The surface this nanobody covers is a stretch of β-strands and neighboring loops on a Microbacterium protein annotated as protein-L-isoaspartate carboxylmethyltransferase. The strands display a mix of hydrophobic, polar and charged side chains, and the loops carry several acidic ones. The sequence shown may be just one domain of the protein.

Target sequence: MPMPYRSSALLEAWLAEFTTDHALGGLVRVIPQDGTLGEDTGLIVFPLGGGTTSVYIEPVAVGDFRWRIHFEPREQEAVMSSAQVHAMAAELEMSAALCDFIEAKSAEHIAATKTA

Starting nanobody: QVQLQESGGGLVQAGGSLRLSCAASGTISSINRMGWYRQAPGKERELVASISIYGGTDYADSVKGRFTISRDNAKNTVYLQMNSLKPEDTAVYYCAVLILRLEDPPYAKTYWGQGTQVTVSS

Here is the predicted structure of the unmutated complex.
Amino acid sequence: MPMPYRSSALLEAWLAEFTTDHALGGLVRVIPQDGTLGEDTGLIVFPLGGGTTSVYIEPVAVGDFRWRIHFEPREQEAVMSSAQVHAMAAELEMSAALCDFIEAKSAEHIAATKTA
Amino acid sequence: QVQLQESGGGLVQAGGSLRLSCAASGTISSINRMGWYRQAPGKERELVASISIYGGTDYADSVKGRFTISRDNAKNTVYLQMNSLKPEDTAVYYCAVLILRLEDPPYAKTYWGQGTQVTVSS
Repeated sequence: MPMPYRSSALLEAWLAEFTTDHALGGLVRVIPQDGTLGEDTGLIVFPLGGGTTSVYIEPVAVGDFRWRIHFEPREQEAVMSSAQVHAMAAELEMSAALCDFIEAKSAEHIAATKTA
Repeated sequence: QVQLQESGGGLVQAGGSLRLSCAASGTISSINRMGWYRQAPGKERELVASISIYGGTDYADSVKGRFTISRDNAKNTVYLQMNSLKPEDTAVYYCAVLILRLEDPPYAKTYWGQGTQVTVSS
């Protein structure tokens, strides 16, 4: 079947559902992909540590329910106050919870798409 | 600020082999997917092969079993090993890389090489 299984509109809907029970700090966005190099969905991007690090999640492969969290390399040493580190710890927990949620939704979506 | 340097094209007889290389350099945040397109005269550009950041590959049906894509992340380089070449493989081959810049729109952008000619004589 042609991809993507998981459109950016679908990812936006999943994010809206997640935020019913969770406050997302900072700017979380879906970046659509056009499939030029075989991508099957968009990226979910959010800042970490007050924007000092960008994090994105994407699926492992076309048709795979698993997602992975990517932390971009820093160019420079990060120096943070304890308050900034506490905030970052909360952001890290949220990123893991979001990834778990997105994986669950992906598994349901892939199963439903196969029967369609 | 991203430069793609393609190499490895040329003239080869049918049944022969070529290896294309494409090295990305410049201000590079994160290279996600890499791949090769080709365009024969009078035809639309088509995806030949792609490889994900995790090493997963995808191939056009017309090249499966004959072409192999690979990447060297330490060198920011993608390769296309082309075996059992046919006259129908004659085309300009273009390297393409998806580079992420997560703080600035458009956040993700595909960069294209200038193209390298592959000519397969019968």

Every structure and every change in binding described here is a computational prediction, with nothing measured. Residues are numbered sequentially along each chain, not by an antibody scheme. Each variant is made from, and compared with, the best design so far, called the parent sequence. Swaps are always in the binder, whose three binding loops are CDR1, CDR2 and CDR3.

## Variant 1

What does E103H, in CDR3, do to binding?

It is predicted to be neutral, and the parent sequence stays. The binder's E103 hydrogen-bonds to target S54 but lies near the like charge of target E72. Histidine keeps the bond, rests against that serine and removes the charge conflict, yet this apparent relief brings no clear gain.

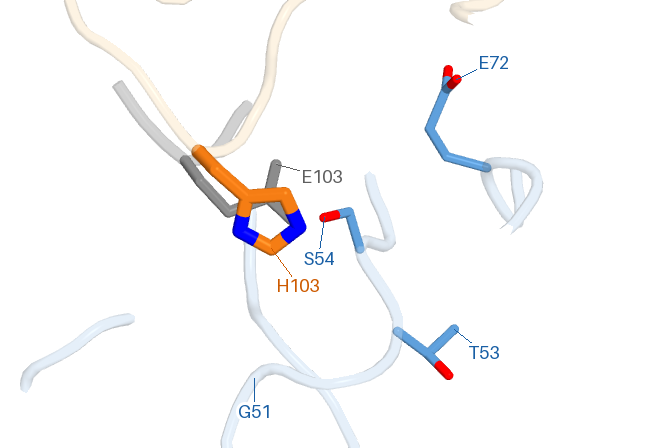
E103H is shown near target S54 and E72, with the old side chain gray, the new one orange and target residues blue. Here and below, any dashes link polar atoms that lie close in one sampled model; the description keeps to bonds found in a majority of the models.

## Variant 2

How does the CDR3 pair L100F+L102I fare?

Predicted binding is weaker. In the parent sequence, L100 lies against target L43 and Y56, while L102 meets target V45, S54, Y56 and E72. The variant cannot be placed reliably on the target. Both swaps preserve hydrophobicity, so shape probably matters on this patch, though either could be responsible.

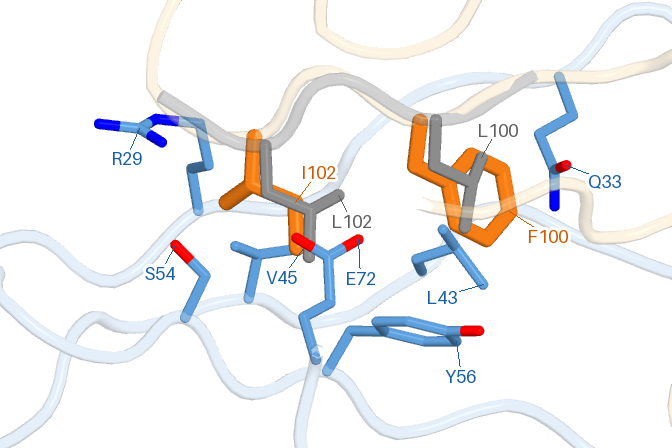
L100F+L102I is shown with target L43, V45, S54, Y56 and E72.

## Variant 3

What follows from S50L+I53E in CDR2?

This variant underperforms badly in silico and yields no dependable pose. The binder's S50 touches target L37 and hydrogen-bonds to its backbone, and I53 leans on target H70. Leucine may crowd the first site, while glutamate may be repelled by target E58 near the second. The pair cannot separate these possibilities.

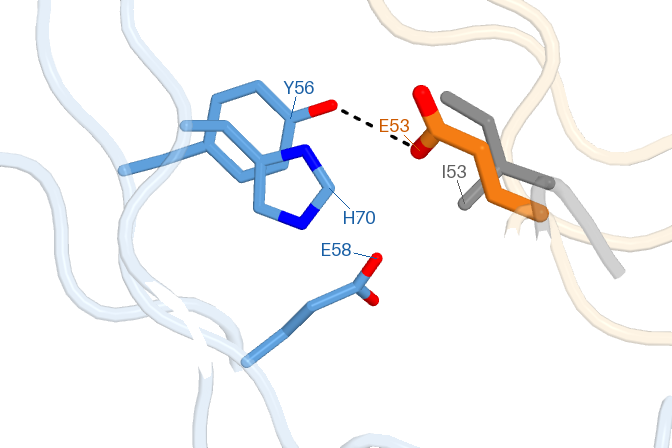
I53E appears beside target Y56, E58 and H70.

## Variant 4

What is the effect of reversing a CDR1 charge with R33E?

The swap is computed to be highly unfavorable. The binder's R33 lies along target L37 and E39, in an acidic loop. The variant's own contacts are uncertain, but a shorter, negative side chain would plausibly lose that packing and be repelled by the loop.

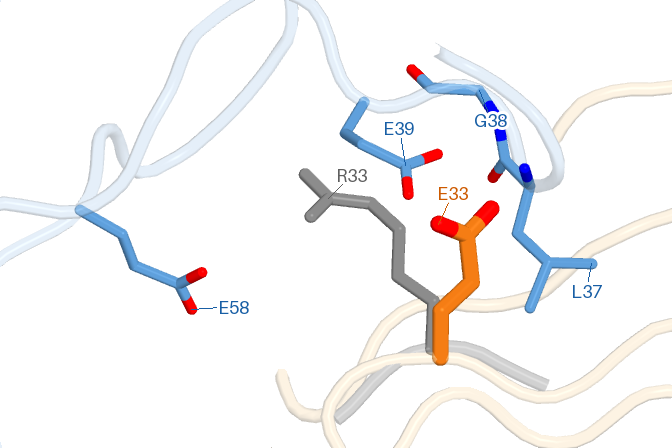
R33E is laid onto the earlier design's pose, near target L37, G38, E39 and E58.

## Variant 5

How do two phenylalanines, Y54F+L100F, compare with the parent sequence?

Predicted binding is much weaker, and no trustworthy complex emerges. In CDR2, Y54 contacts target E58, V60, R68 and H70, hydrogen-bonding to the glutamate and the histidine. Phenylalanine lacks the hydroxyl for such bonds. However, L100F also alters the contact with target L43 and Y56, so the loss cannot be assigned to the hydroxyl alone.

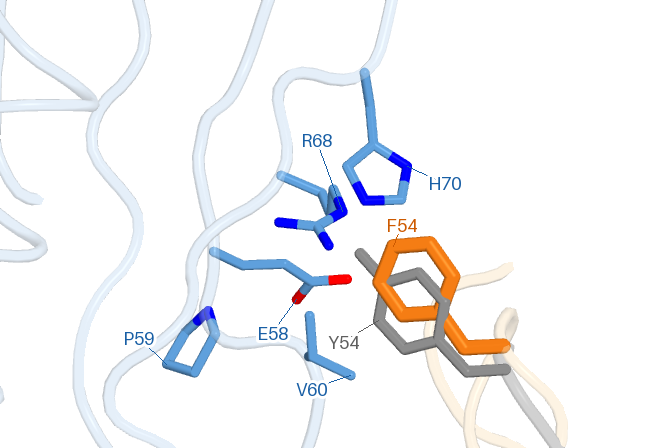
Y54F is drawn among target E58, V60, R68 and H70.

## Variant 6

What happens with R33P+P106N, which adds a proline to CDR1 and takes one from CDR3?

The pair is predicted to be strongly deleterious. The parent's R33 contacts target L37 and E39, whereas P106 only grazes target I31. Proline at 33 removes the positive charge and may distort the backbone. That would agree with R33E, but the variant has no reliable pose and P106N may contribute.

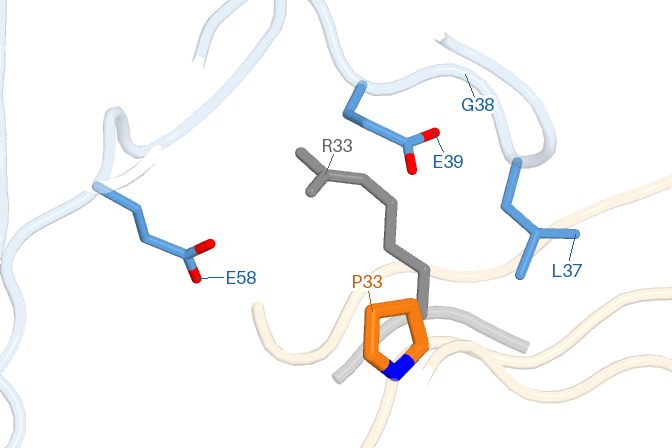
R33P is superposed on the earlier design's pose, beside target L37, G38 and E39.

## Variant 7

What does S50L do by itself?

It underperforms by a wide margin in silico, so this swap needs no help from I53E to cause a large loss. Serine fits against target L37 and bonds to its backbone. The leucine variant cannot be confidently positioned, and a reasonable inference is that it needs more room than this site offers.

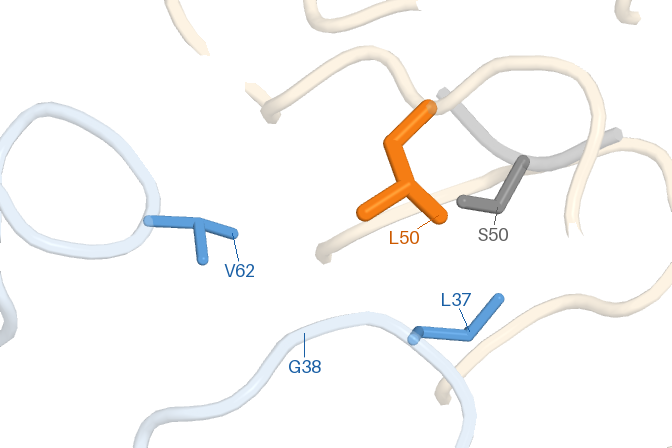
S50L is shown with target L37, G38 and V62.

## Variant 8

How does CDR2 respond to Y54N?

Predicted binding is essentially unchanged, and the swap is not kept. Asparagine gives up tyrosine's contacts with target E58 and R68, but still touches target V60 and hydrogen-bonds to target H70. It adds a bond to the backbone of target P59, while the binder's L47 gains contact with target L37. The ring appears replaceable when a polar side chain makes compensating contacts.

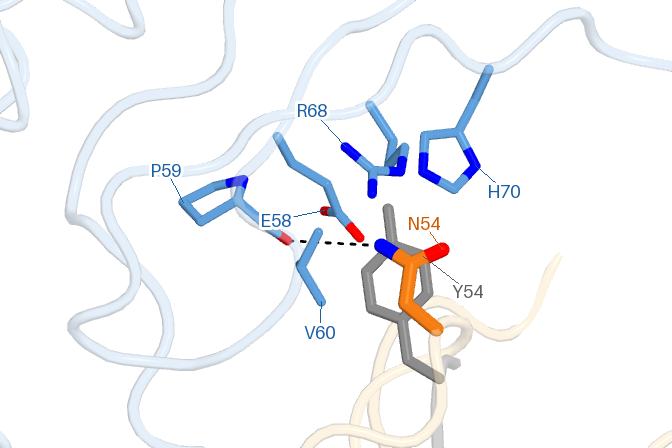
Y54N appears with target E58, P59, V60, R68 and H70.

## Variant 9

Where does I53T+L100W, spanning CDR2 and CDR3, leave the design?

The combination is computed to be very unfavorable, with no well-defined pose. Threonine offers less nonpolar surface than I53 presents to target H70, and tryptophan may be too large for the place L100 occupies on target L43 and Y56. Every variant with an aromatic residue at 100 has lost ground, though always with a second swap present.

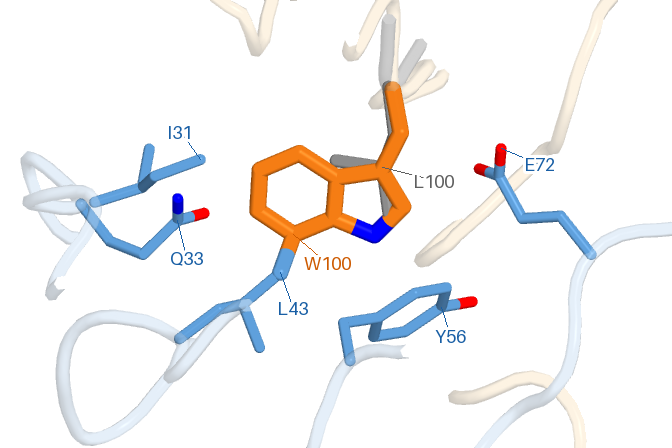
L100W is drawn near target I31, L43 and Y56.

## Variant 10

What comes of combining S50T+E103H?

This variant outperforms the parent sequence in silico and takes its place. The binder's T50 still nestles against target L37, although serine's hydrogen bond to the backbone is gone. H103 only brushes target S54, E72 and E75, without glutamate's hydrogen bond or charge conflict.

Because E103H alone changes little, the comparison points to threonine, at least when H103 is present. Its extra methyl group may fill a space too tight for leucine.

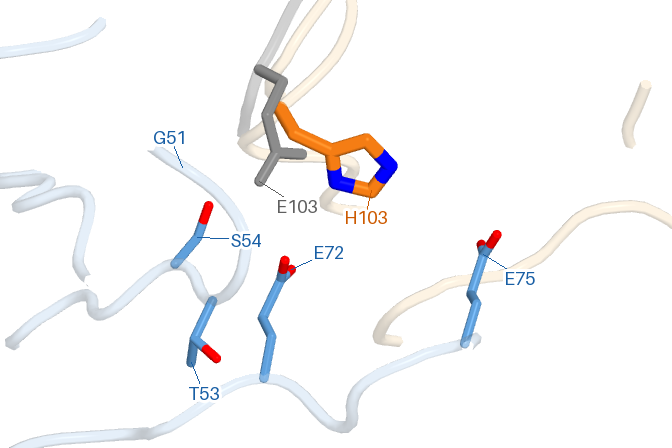
E103H is shown beside target S54, E72 and E75.

## Variant 11

Does V97S, at the base of CDR3, shift the prediction?

The swap is predicted to be neutral, so valine stays. Both side chains make only glancing contact with target L37, which suggests that the interface draws little from either.

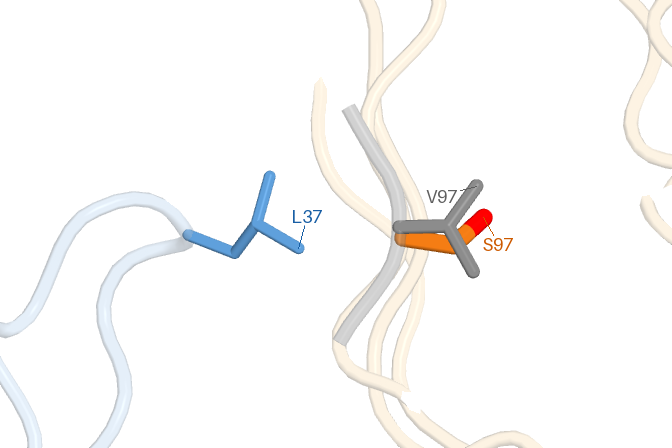
V97S is drawn next to target L37.

## Variant 12

How does T50S+L102R, in CDR2 and CDR3, turn out?

Predicted binding is far weaker, and the pose is unresolved. T50S restores the original serine beside target L37, probably surrendering the recent gain. L102R puts a long, charged side chain where leucine fits among target V45, S54, Y56 and E72. Any attraction to that glutamate may be outweighed by poorer hydrophobic packing, though the arginine is not tested alone.

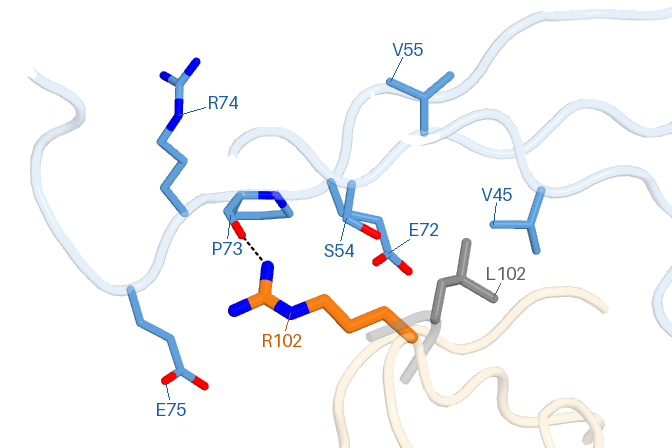
L102R appears among target V45, S54, E72 and E75.

## Variant 13

What does a positive charge late in CDR3, T110R, bring?

It is computed to be strongly unfavorable. In the parent sequence, T110 sits against target T36. Arginine might seem suited to the acidic loop around that residue, but no credible pose results. Its length may be hard to accommodate so close to the loop.

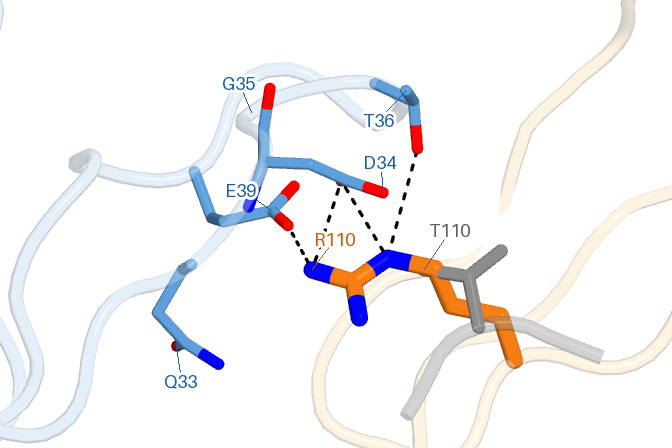
T110R is shown with target D34, T36 and E39.

## Variant 14

And what about a negative charge there, T110D?

This swap is predicted to be severely deleterious, and again the complex is uncertain. Aspartate lacks the methyl group threonine can offer target T36, and brings an acid near target D34 and E39. With both charges disfavored, the position seems to prefer a small, uncharged side chain.

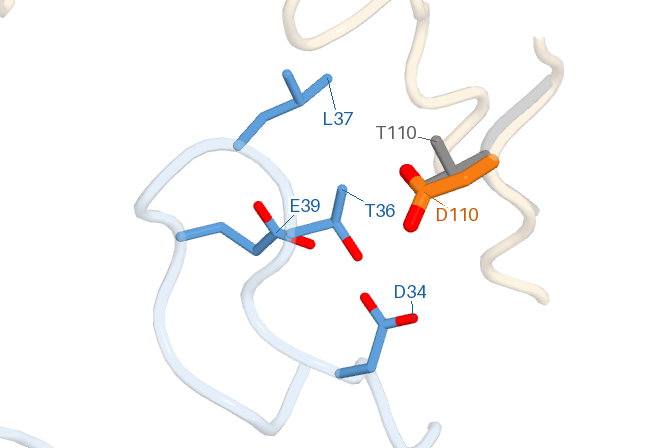
T110D is laid onto the earlier design's pose, near target D34, T36 and E39.

## Variant 15

What is predicted for Y54K+L102P?

The variant greatly underperforms in silico and cannot be placed with confidence. Lysine replaces a tyrosine that bonds to target H70 and contacts target E58, V60 and R68. Proline shortens the side chain reaching target V45 and Y56, and constrains the CDR3 backbone. Two extensive contacts change together, so either swap could explain the loss.

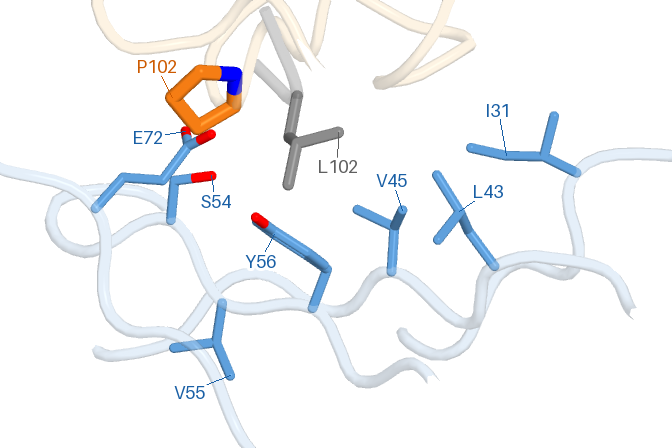
L102P is drawn with target V45, S54, Y56 and E72.

## Variant 16

What happens when S29G removes a side chain from CDR1?

Predicted binding is stronger, and the swap joins the parent sequence. The binder's S29 only skims target E72, P73 and E75, and glycine makes no lasting contact. Elsewhere, the binder's A108 now meets target Q33. Glycine may let the loop settle differently, but the local contacts do not explain the gain.

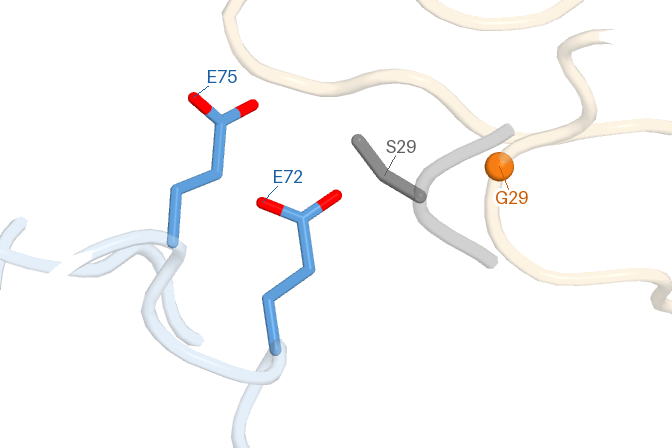
S29G appears near target E72 and E75.

## Variant 17

How does D58I, exchanging an acid for a hydrophobic residue in CDR2, fare?

It is computed to be unfavorable and is dropped. The binder's D58 lightly touches target M1 and P2, whereas isoleucine just reaches target G38. Two CDR3 contacts disappear, those of A108 with target Q33 and of T110 with target T36. A peripheral swap may thus change how the whole nanobody sits.

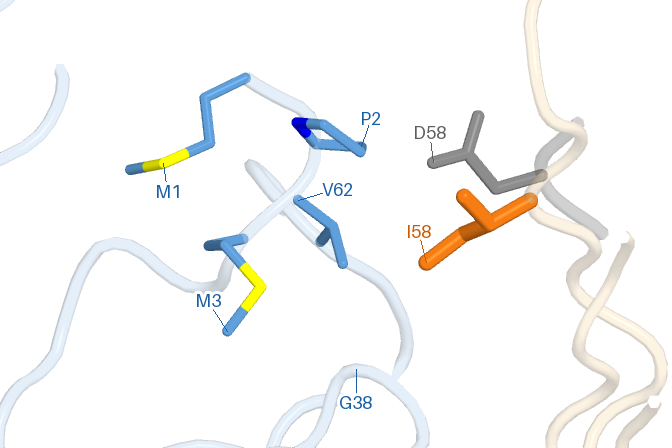
D58I is shown with target M1, P2 and G38.

## Variant 18

What does P105N do within CDR3?

It is predicted to be beneficial and is carried forward. Neither residue has a persistent target contact, so the effect seems indirect, perhaps through a less constrained loop. The binder's S30 gains a hydrogen bond to target E72, and L102 trades packing against target S54 for a hydrogen bond from its own backbone. The binder's P106 also replaces Y107 against target I31.

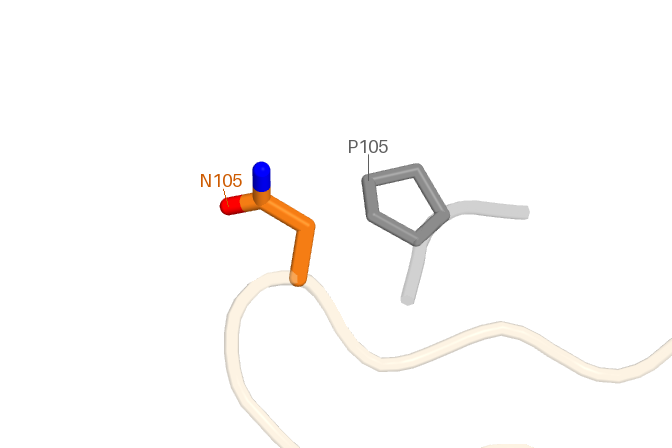
P105N is shown with the old binder laid onto the new pose and no target residue close enough to draw.

## The resulting design

The best design overall carries S29G+S50T+E103H+P105N. It far outperforms the starting nanobody in silico, although confidence in its modelled interface is only moderate.

Final sequence: QVQLQESGGGLVQAGGSLRLSCAASGTIGSINRMGWYRQAPGKERELVATISIYGGTDYADSVKGRFTISRDNAKNTVYLQMNSLKPEDTAVYYCAVLILRLHDNPYAKTYWGQGTQVTVSS

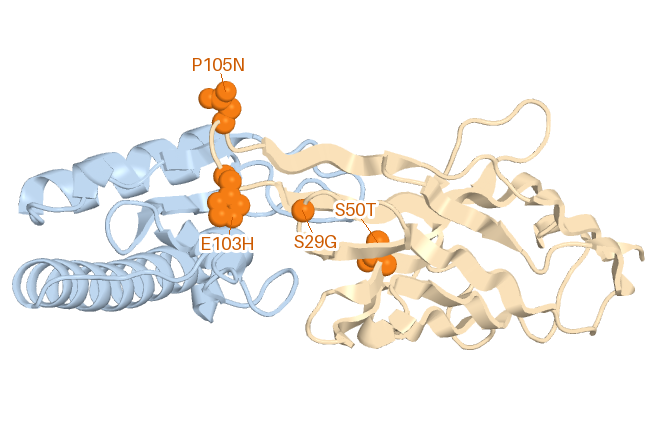
The whole final complex shows the target in pale blue and the binder in pale orange, with side chains that differ from the start as orange spheres.

## What the target favors

Along the target's acidic loop from D34 to E39, the predictions favor a close fit. The binder's R33 supplies a long, positive side chain against target L37 and E39. Threonine suits binder position 50, beside target L37, and position 110, where it touches target T36 and, in the final model, hydrogen-bonds to target D34. Framework residues Y37 and W112 also contact target T36, but are untested.

On the strands, the predictions favor keeping binder L100 and L102 over target L43, V45 and Y56, and binder I53 against target H70, although this evidence comes from paired swaps. Binder position 54 accepts tyrosine or asparagine, both of which hydrogen-bond to target H70. Away from direct contact, glycine at binder position 29 and asparagine at 105 are preferred, possibly because they let other residues settle onto the target.

The predictions argue against leucine at binder position 50, glutamate at 33, arginine or aspartate at 110, and isoleucine at 58. More tentatively, they discourage proline at 33, aromatic residues at 100 and replacement of L102.